The target was the four helix bundle protein from Alcanivorax.

Target sequence: MQVKGRACCKEVKSLARRYQNLRVWQAAMEMAEAAYGVVTHFPDSERFGLVQQMQRSALSVPSNIAEGYGRGGDVEFRRFLRIARGSLFELETQLIVAERLGYGSRADLEPLIEKVFALLSGMLRKLEGA

Starting nanobody (VHH) sequence: QVQLVESGGGMVQPGGSLRLSCAASGFTFSDYAMSWVRRAPGKGPEWVSTIMWTGRSKDYADSVKGRFTISRDNAKNTLYLQMNSLKPEDTALYYCAKGGDYRVYDFDYWGQGTQVTVSS

The two are predicted to dock like this:
Amino acid sequence: MQVKGRACCKEVKSLARRYQNLRVWQAAMEMAEAAYGVVTHFPDSERFGLVQQMQRSALSVPSNIAEGYGRGGDVEFRRFLRIARGSLFELETQLIVAERLGYGSRADLEPLIEKVFALLSGMLRKLEGA
Amino acid sequence: QVQLVESGGGMVQPGGSLRLSCAASGFTFSDYAMSWVRRAPGKGPEWVSTIMWTGRSKDYADSVKGRFTISRDNAKNTLYLQMNSLKPEDTALYYCAKGGDYRVYDFDYWGQGTQVTVSS
């Protein structure tokens, strides 16, 4: 049964007042957490190489979304969303490198990367068409 | 068309447990954040808990932390709320709510609710 309407709760307003309400940011955070999990299986020889680079790329995605939101205005937000997408491409490339080197399958992280791509693209289209 | 049907409510004594379910249809369940919201007698809606689409990220109101556990089964299109150590102040109509296309706490659809009553 469908019920129309939006719930406006005091506790929800507190949680929703900033970039944390953005679906794209929440997806990017889940992806970044997963990326940290994936790199724990890499060889110790990569601790300050590919592990560190992938952690930086993964964190850059939600960080740029939040920064774009915080700078205000749709122009800055779109610019930072594109920077976030660039970081996402970088992470995807690093994940492919890791797979080719035999450090693990990209299967666990790839669907999360794809969801962030879809949400970034949807948000950029919404801001440009609005 | 989006449908959310809650079940599992009932009457329990303080300290008891209940498990709520929400059957979802009419949208791609695994693409959306889902939440529980409750309405106590004579009060406005109170957010209880939210779970993101993979189930990895969960959040709770301070009043229920440590007692309630939100979960989801994306294969069965079902949202759950395990409620333990129930208190009289947990008495409320509990709603299943769907997050919006862009904002996870802007609930665009919610069900009719299931009643939970905690009393001696």

All structures and outcomes described here came from computation, and none was measured in an experiment.

The first design carried R103V in the binder's CDR3 (residues are numbered sequentially along each chain), and it ranked far worse than the start. Arg103 had rested against the target's Asn21, and with valine there the complex could not be modelled reliably. A short, branched side chain may have been a poor substitute for arginine's long, flexible one.

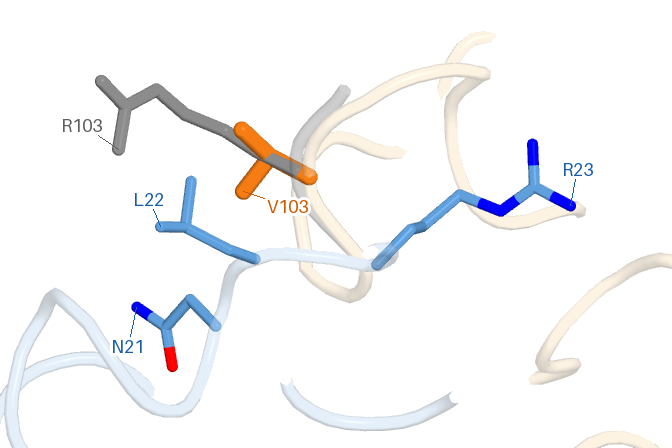
R103V is shown near the target's Asn21, Leu22 and Arg23, with the old side chain gray, the new one orange and target residues blue. These views use one predicted model apiece and draw its polar contacts as dashes; the discussion ignores those that don't recur across predictions.

Combining D59T in CDR2 with G100S, D101P and Y105H in CDR3 was predicted to weaken binding greatly. The binder's Tyr105 had lain against the target's Val12, Leu15, Ala16 and Asn21, while Asp101 had made a backbone hydrogen bond to target Arg23. No dependable binding mode emerged. Histidine may have covered that largely nonpolar patch poorly, or proline may have distorted the loop, but the effects could not be separated.

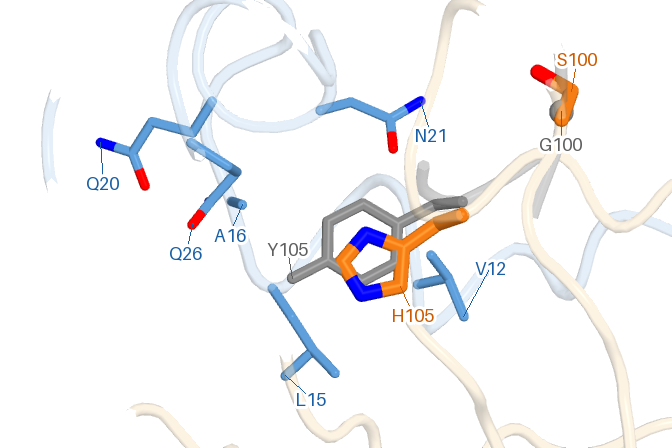
Y105H and G100S are shown with the target's Val12, Leu15, Ala16, Asn21 and Gln26.

With Y32F in CDR1, the design scored about level with the start. Phenylalanine leaned on the target's Arg23 just as tyrosine had, suggesting that the hydroxyl added little. The starting sequence remained the best design so far.

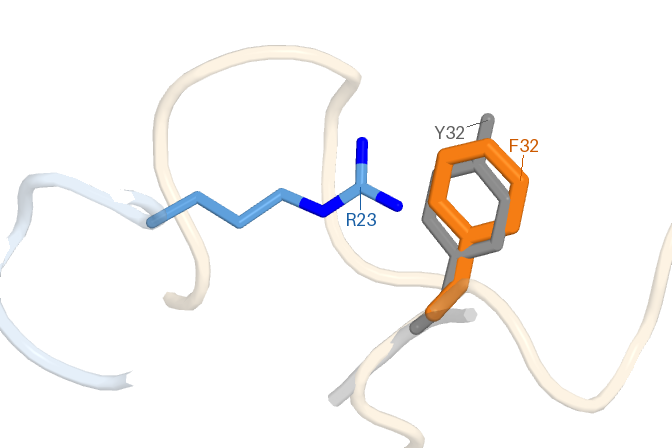
Y32F is shown beside the target's Arg23.

Y32E, at the same position, was expected to enhance affinity. Where the aromatic ring had simply touched the target's Arg23, glutamate formed a salt bridge with it. Pairing opposite charges apparently outweighed the packing that the binder's Val104 lost against target Asn21 and Gln26. This became the best design so far, and Y32E was carried forward.

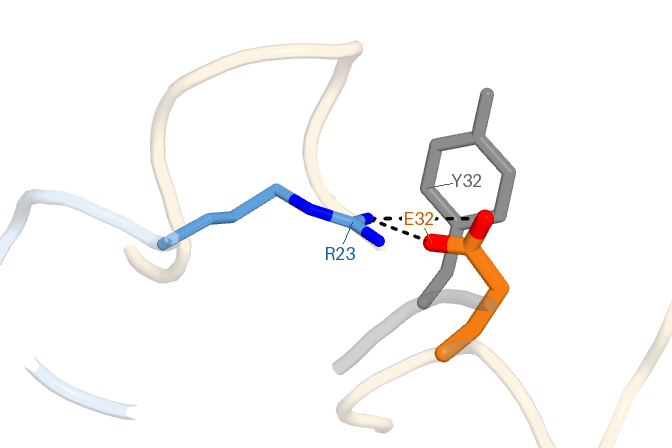
Y32E is shown beside the target's Arg23.

The next design joined D31R and the reversion E32Y in CDR1 to Y102D and Y105N in CDR3, and scored far below the best design so far. The binder could not be placed with confidence. The changes removed the acidic partner of target Arg23 and put a positive charge where the binder's Asp31 had met target Arg23 and Lys115. They also took away the rings that had covered the target's Met123 and Lys126 (from position 102) and Val12 and Asn21 (from position 105). Any of these could have contributed.

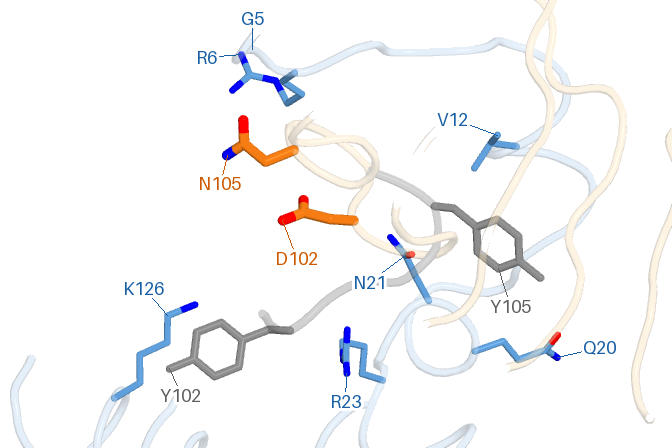
Y105N and Y102D are laid onto the earlier design's pose, with target residues including Val12, Asn21, Arg23 and Lys126.

M52F and S57N in CDR2, together with D101E and Y102F in CDR3, gave a design that ranked better. The binder's Ser57 had lacked a steady partner, whereas Asn57 hydrogen-bonded to the target's Glu33. Phe52 took over methionine's place against target Gln26. Phe102 preserved both the packing against target Met123 and Lys126 and the main-chain hydrogen bond with Arg23, although Glu101 now only grazed that arginine. An amide donating a hydrogen bond to a carboxylate was a plausible source of the gain, but no change was tested alone. All four joined Y32E in the best design so far.

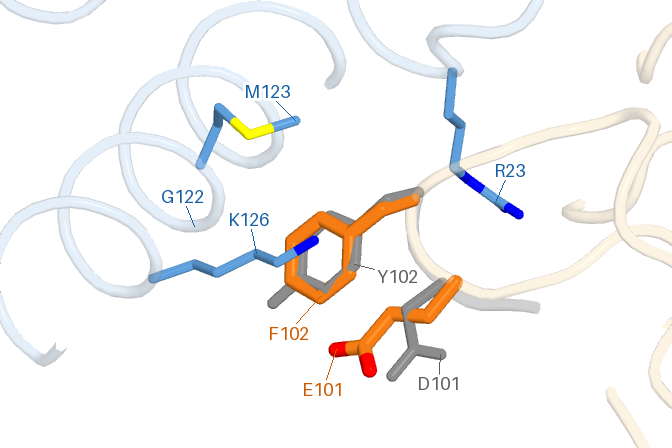
Y102F and D101E are shown with the target's Arg23, Gly122, Met123 and Lys126.

For E32D, T54N, F102Q and Y105L, spread over all three CDRs, the predicted effect was strongly negative. Each replaced residue had held a target contact: Glu32 with Arg23, Thr54 with Glu30, Phe102 with Arg23, Met123 and Lys126, and Tyr105 with Val12 and Asn21. The new complex was too uncertain to show what survived. Losing two aromatic rings was one possible cause, and aspartate's shorter reach was another.

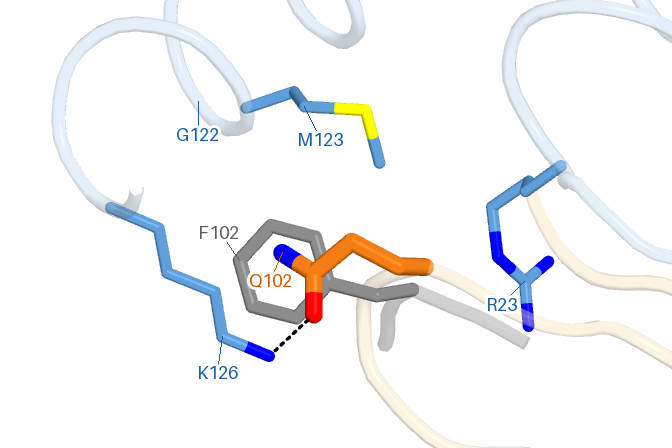
F102Q is shown with the target's Arg23, Gly122, Met123 and Lys126.

A design with D31A, N57D, D59N and F102Y was expected to reduce affinity sharply. In the binder, Ala31 still made backbone hydrogen bonds to the target, position 59 still had no lasting contact, and Tyr102 kept phenylalanine's partners. The clearest difference lay at position 57, where the hydrogen bond to target Glu33 gave way to two negative charges side by side. The binder's Thr54 also lost its packing against target Glu30. Repulsion from this acidic stretch of helix was the likeliest explanation, though N57D was not isolated.

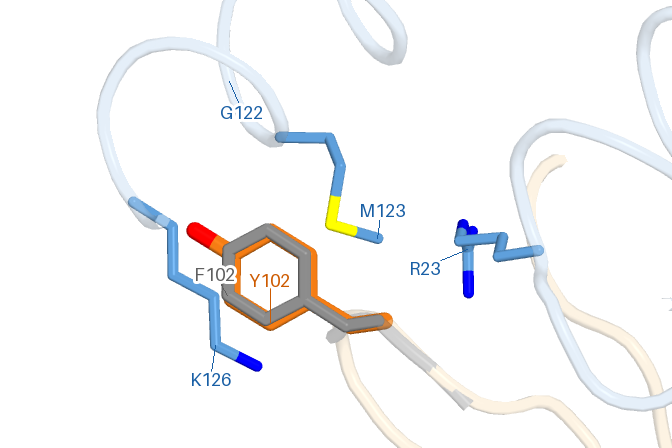
F102Y is shown with the target's Arg23, Gly122, Met123 and Lys126.

The single CDR2 change F52Y ranked far worse than the best design so far. Tyrosine sat against the target's Gln26 as phenylalanine had, so the contacts did not explain the drop. Burying a hydroxyl without a hydrogen-bond partner is generally costly, but whether that happened here remained conjecture.

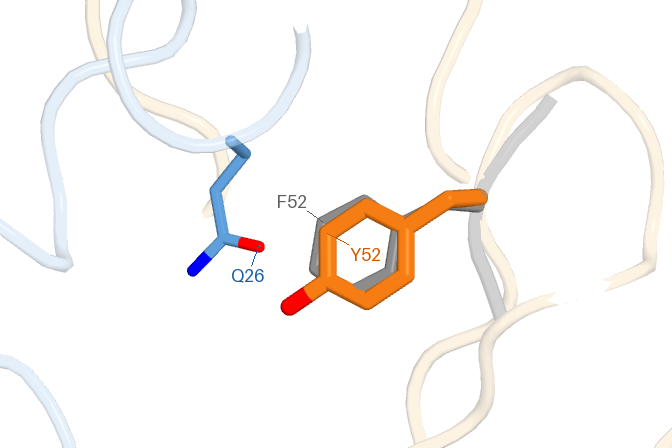
F52Y is shown beside the target's Gln26.

In CDR3, D106Q was predicted to weaken binding substantially. Asp106 had hydrogen-bonded to the target's Asn21, whereas the longer, neutral glutamine only brushed Asn21 and Ala7. The binder's Phe107 gained a main-chain hydrogen bond with target Ala7, which evidently did not compensate. The short carboxylate seemed better matched to the asparagine.

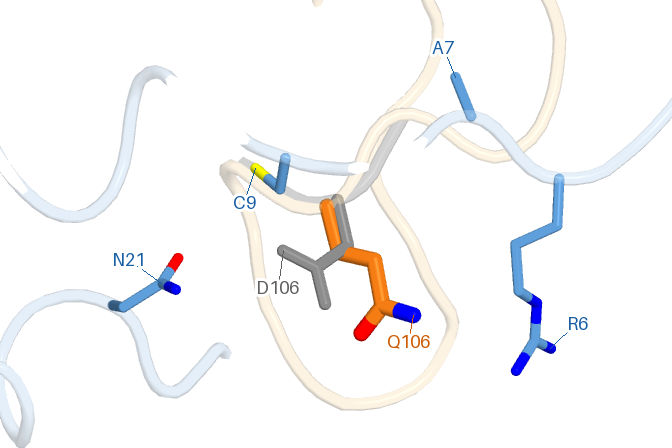
D106Q is shown with the target's Arg6, Ala7, Cys9 and Asn21.

D108S, further along CDR3, scored below the best design so far. Asp108 had shared a main-chain hydrogen bond with Gly5 in the target's N-terminal loop, while serine made only faint contact with that loop's Arg6 and Ala7. Serine has the same backbone groups, so the cost may have arisen indirectly, perhaps through the missing negative charge.

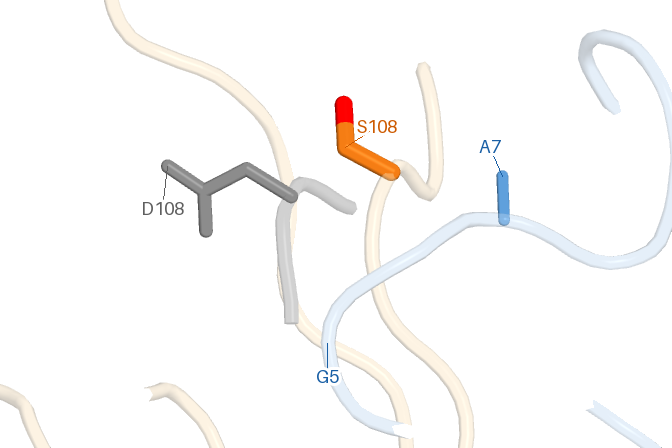
D108S is shown with the target's Gly5 and Ala7.

Together, E32Y, W53Y, F102Y and R103E had a large negative predicted effect, and the model settled on no trustworthy arrangement. The binder's Arg103 had been close to the target's Lys126, so reversing its charge might have looked helpful, but it had also lain against target Asn21. The same design gave up the salt bridge to target Arg23 and replaced Trp53, which had spanned the target's Arg23, Gln26, Ala27, Glu30 and Lys115. No one change could be blamed.

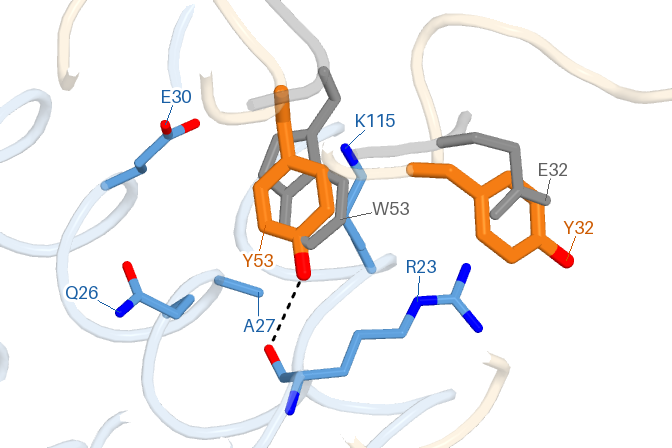
W53Y and E32Y are shown with the target's Arg23, Gln26, Ala27, Glu30 and Lys115.

D108E in CDR3 left the ranking essentially unchanged and was not kept. The binder shifted on the target, and Glu108 traded the main-chain bond with target Gly5 for a glancing contact with Gln2. The binder's Val104 also stopped packing against target Asn21. Since serine and glutamate both lost the Gly5 bond but only serine ranked worse, the negative charge may have mattered more than that bond.

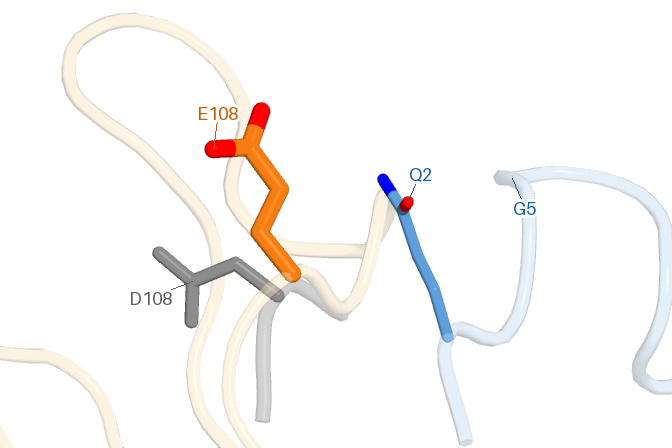
D108E is shown with the target's Gln2 and Gly5.

W53F in CDR2 was predicted to strengthen binding. The smaller ring kept tryptophan's contacts with the target's Arg23, Gln26 and Ala27, lay against Glu30 instead of hydrogen-bonding to it, and no longer reached Lys115. Elsewhere, the binder's Asp31 gained a salt bridge with target Lys115, Glu101 gained a backbone hydrogen bond to target Arg23, and Val104 again met target Gln26. A more compact aromatic residue may have let the neighbouring loops settle more closely. W53F was added to the best design so far.

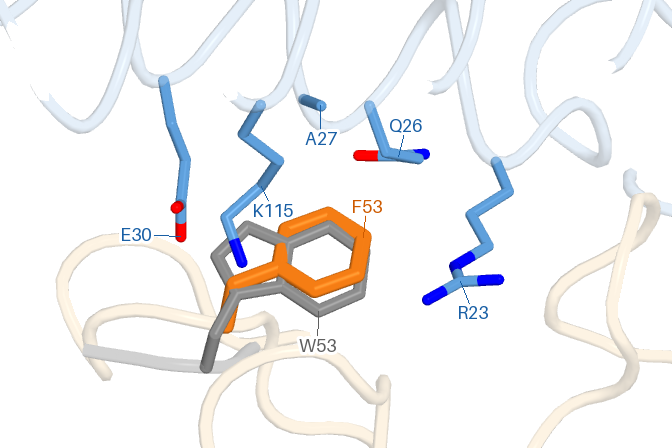
W53F is shown with the target's Arg23, Gln26, Ala27, Glu30 and Lys115.

On that background, F52S ranked worse. Serine formed a hydrogen bond to the target's Glu30 but abandoned the packing against Gln26. The binder's Phe53 exchanged target Arg23 and Gln26 for Leu112 and Lys115, Thr54 lost its backbone hydrogen bond to target Glu30, and Asp31 gained one to target Lys115. The new contacts apparently could not replace a ring that covered Gln26 and may have helped position its neighbours.

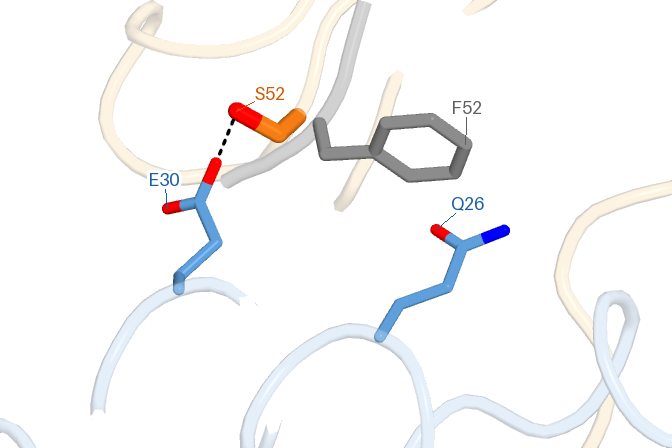
F52S is shown with the target's Gln26 and Glu30.

The CDR2 change R56K had a neutral predicted effect and was not carried forward. Arg56 had stretched over the target's Glu33 and Ala34, whereas lysine only skimmed Glu30, to which the binder's Phe53 gained a backbone hydrogen bond. Either the gain offset the loss, or arginine's packing had contributed little.

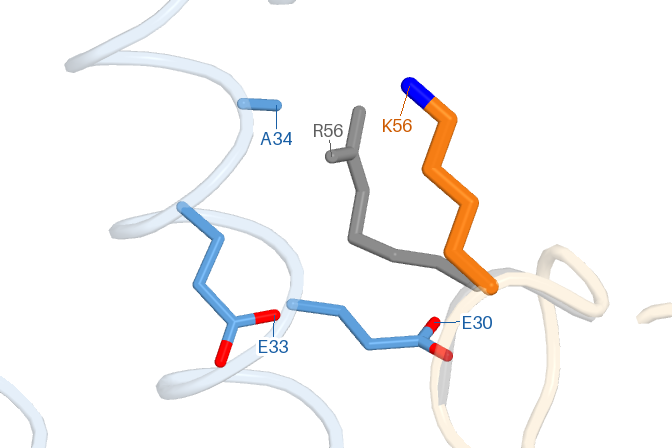
R56K is shown with the target's Glu30, Glu33 and Ala34.

The best design overall was the one completed by W53F. It carried Y32E, M52F, W53F, S57N, D101E and Y102F, ranked far better than the start, and had a confidently predicted interface.

Final sequence: QVQLVESGGGMVQPGGSLRLSCAASGFTFSDEAMSWVRRAPGKGPEWVSTIFFTGRNKDYADSVKGRFTISRDNAKNTLYLQMNSLKPEDTALYYCAKGGEFRVYDFDYWGQGTQVTVSS

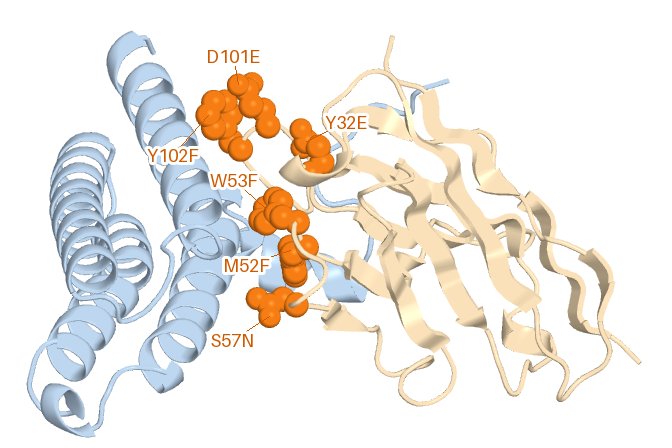
The whole final complex is shown with the target pale blue, the binder pale orange and the side chains that differ from the start as orange spheres.

Overall, the predictions favored a binder that gripped the target from Asn21 to Ala34 and matched its local charges. In CDR1, that meant acidic side chains, with Glu32 facing target Arg23 and Asp31 facing target Lys115. In CDR2, they favored phenylalanines at positions 52 and 53 around target Gln26, followed by neutral hydrogen-bond donors, Thr54 and Asn57, for target Glu30 and Glu33. Support was firmest at positions 32, 52 and 53, where single changes were compared.

In CDR3, the favored designs kept main-chain hydrogen bonds from positions 102 and 104 to target Arg23 and Asn21, an aromatic ring at 102 against target Met123 and Lys126, and Tyr105 against target Val12. Single changes also argued for keeping Arg103, Asp106 and an acidic residue at 108. Unchanged framework residues, including Trp47 and Trp110, covered the target's N-terminal region.

The predictions disfavored tyrosine or serine at binder position 52, valine at 103, glutamine at 106 and serine at 108. On the less certain evidence of combined changes, they also argued against placing an acid at 57 or replacing Tyr105.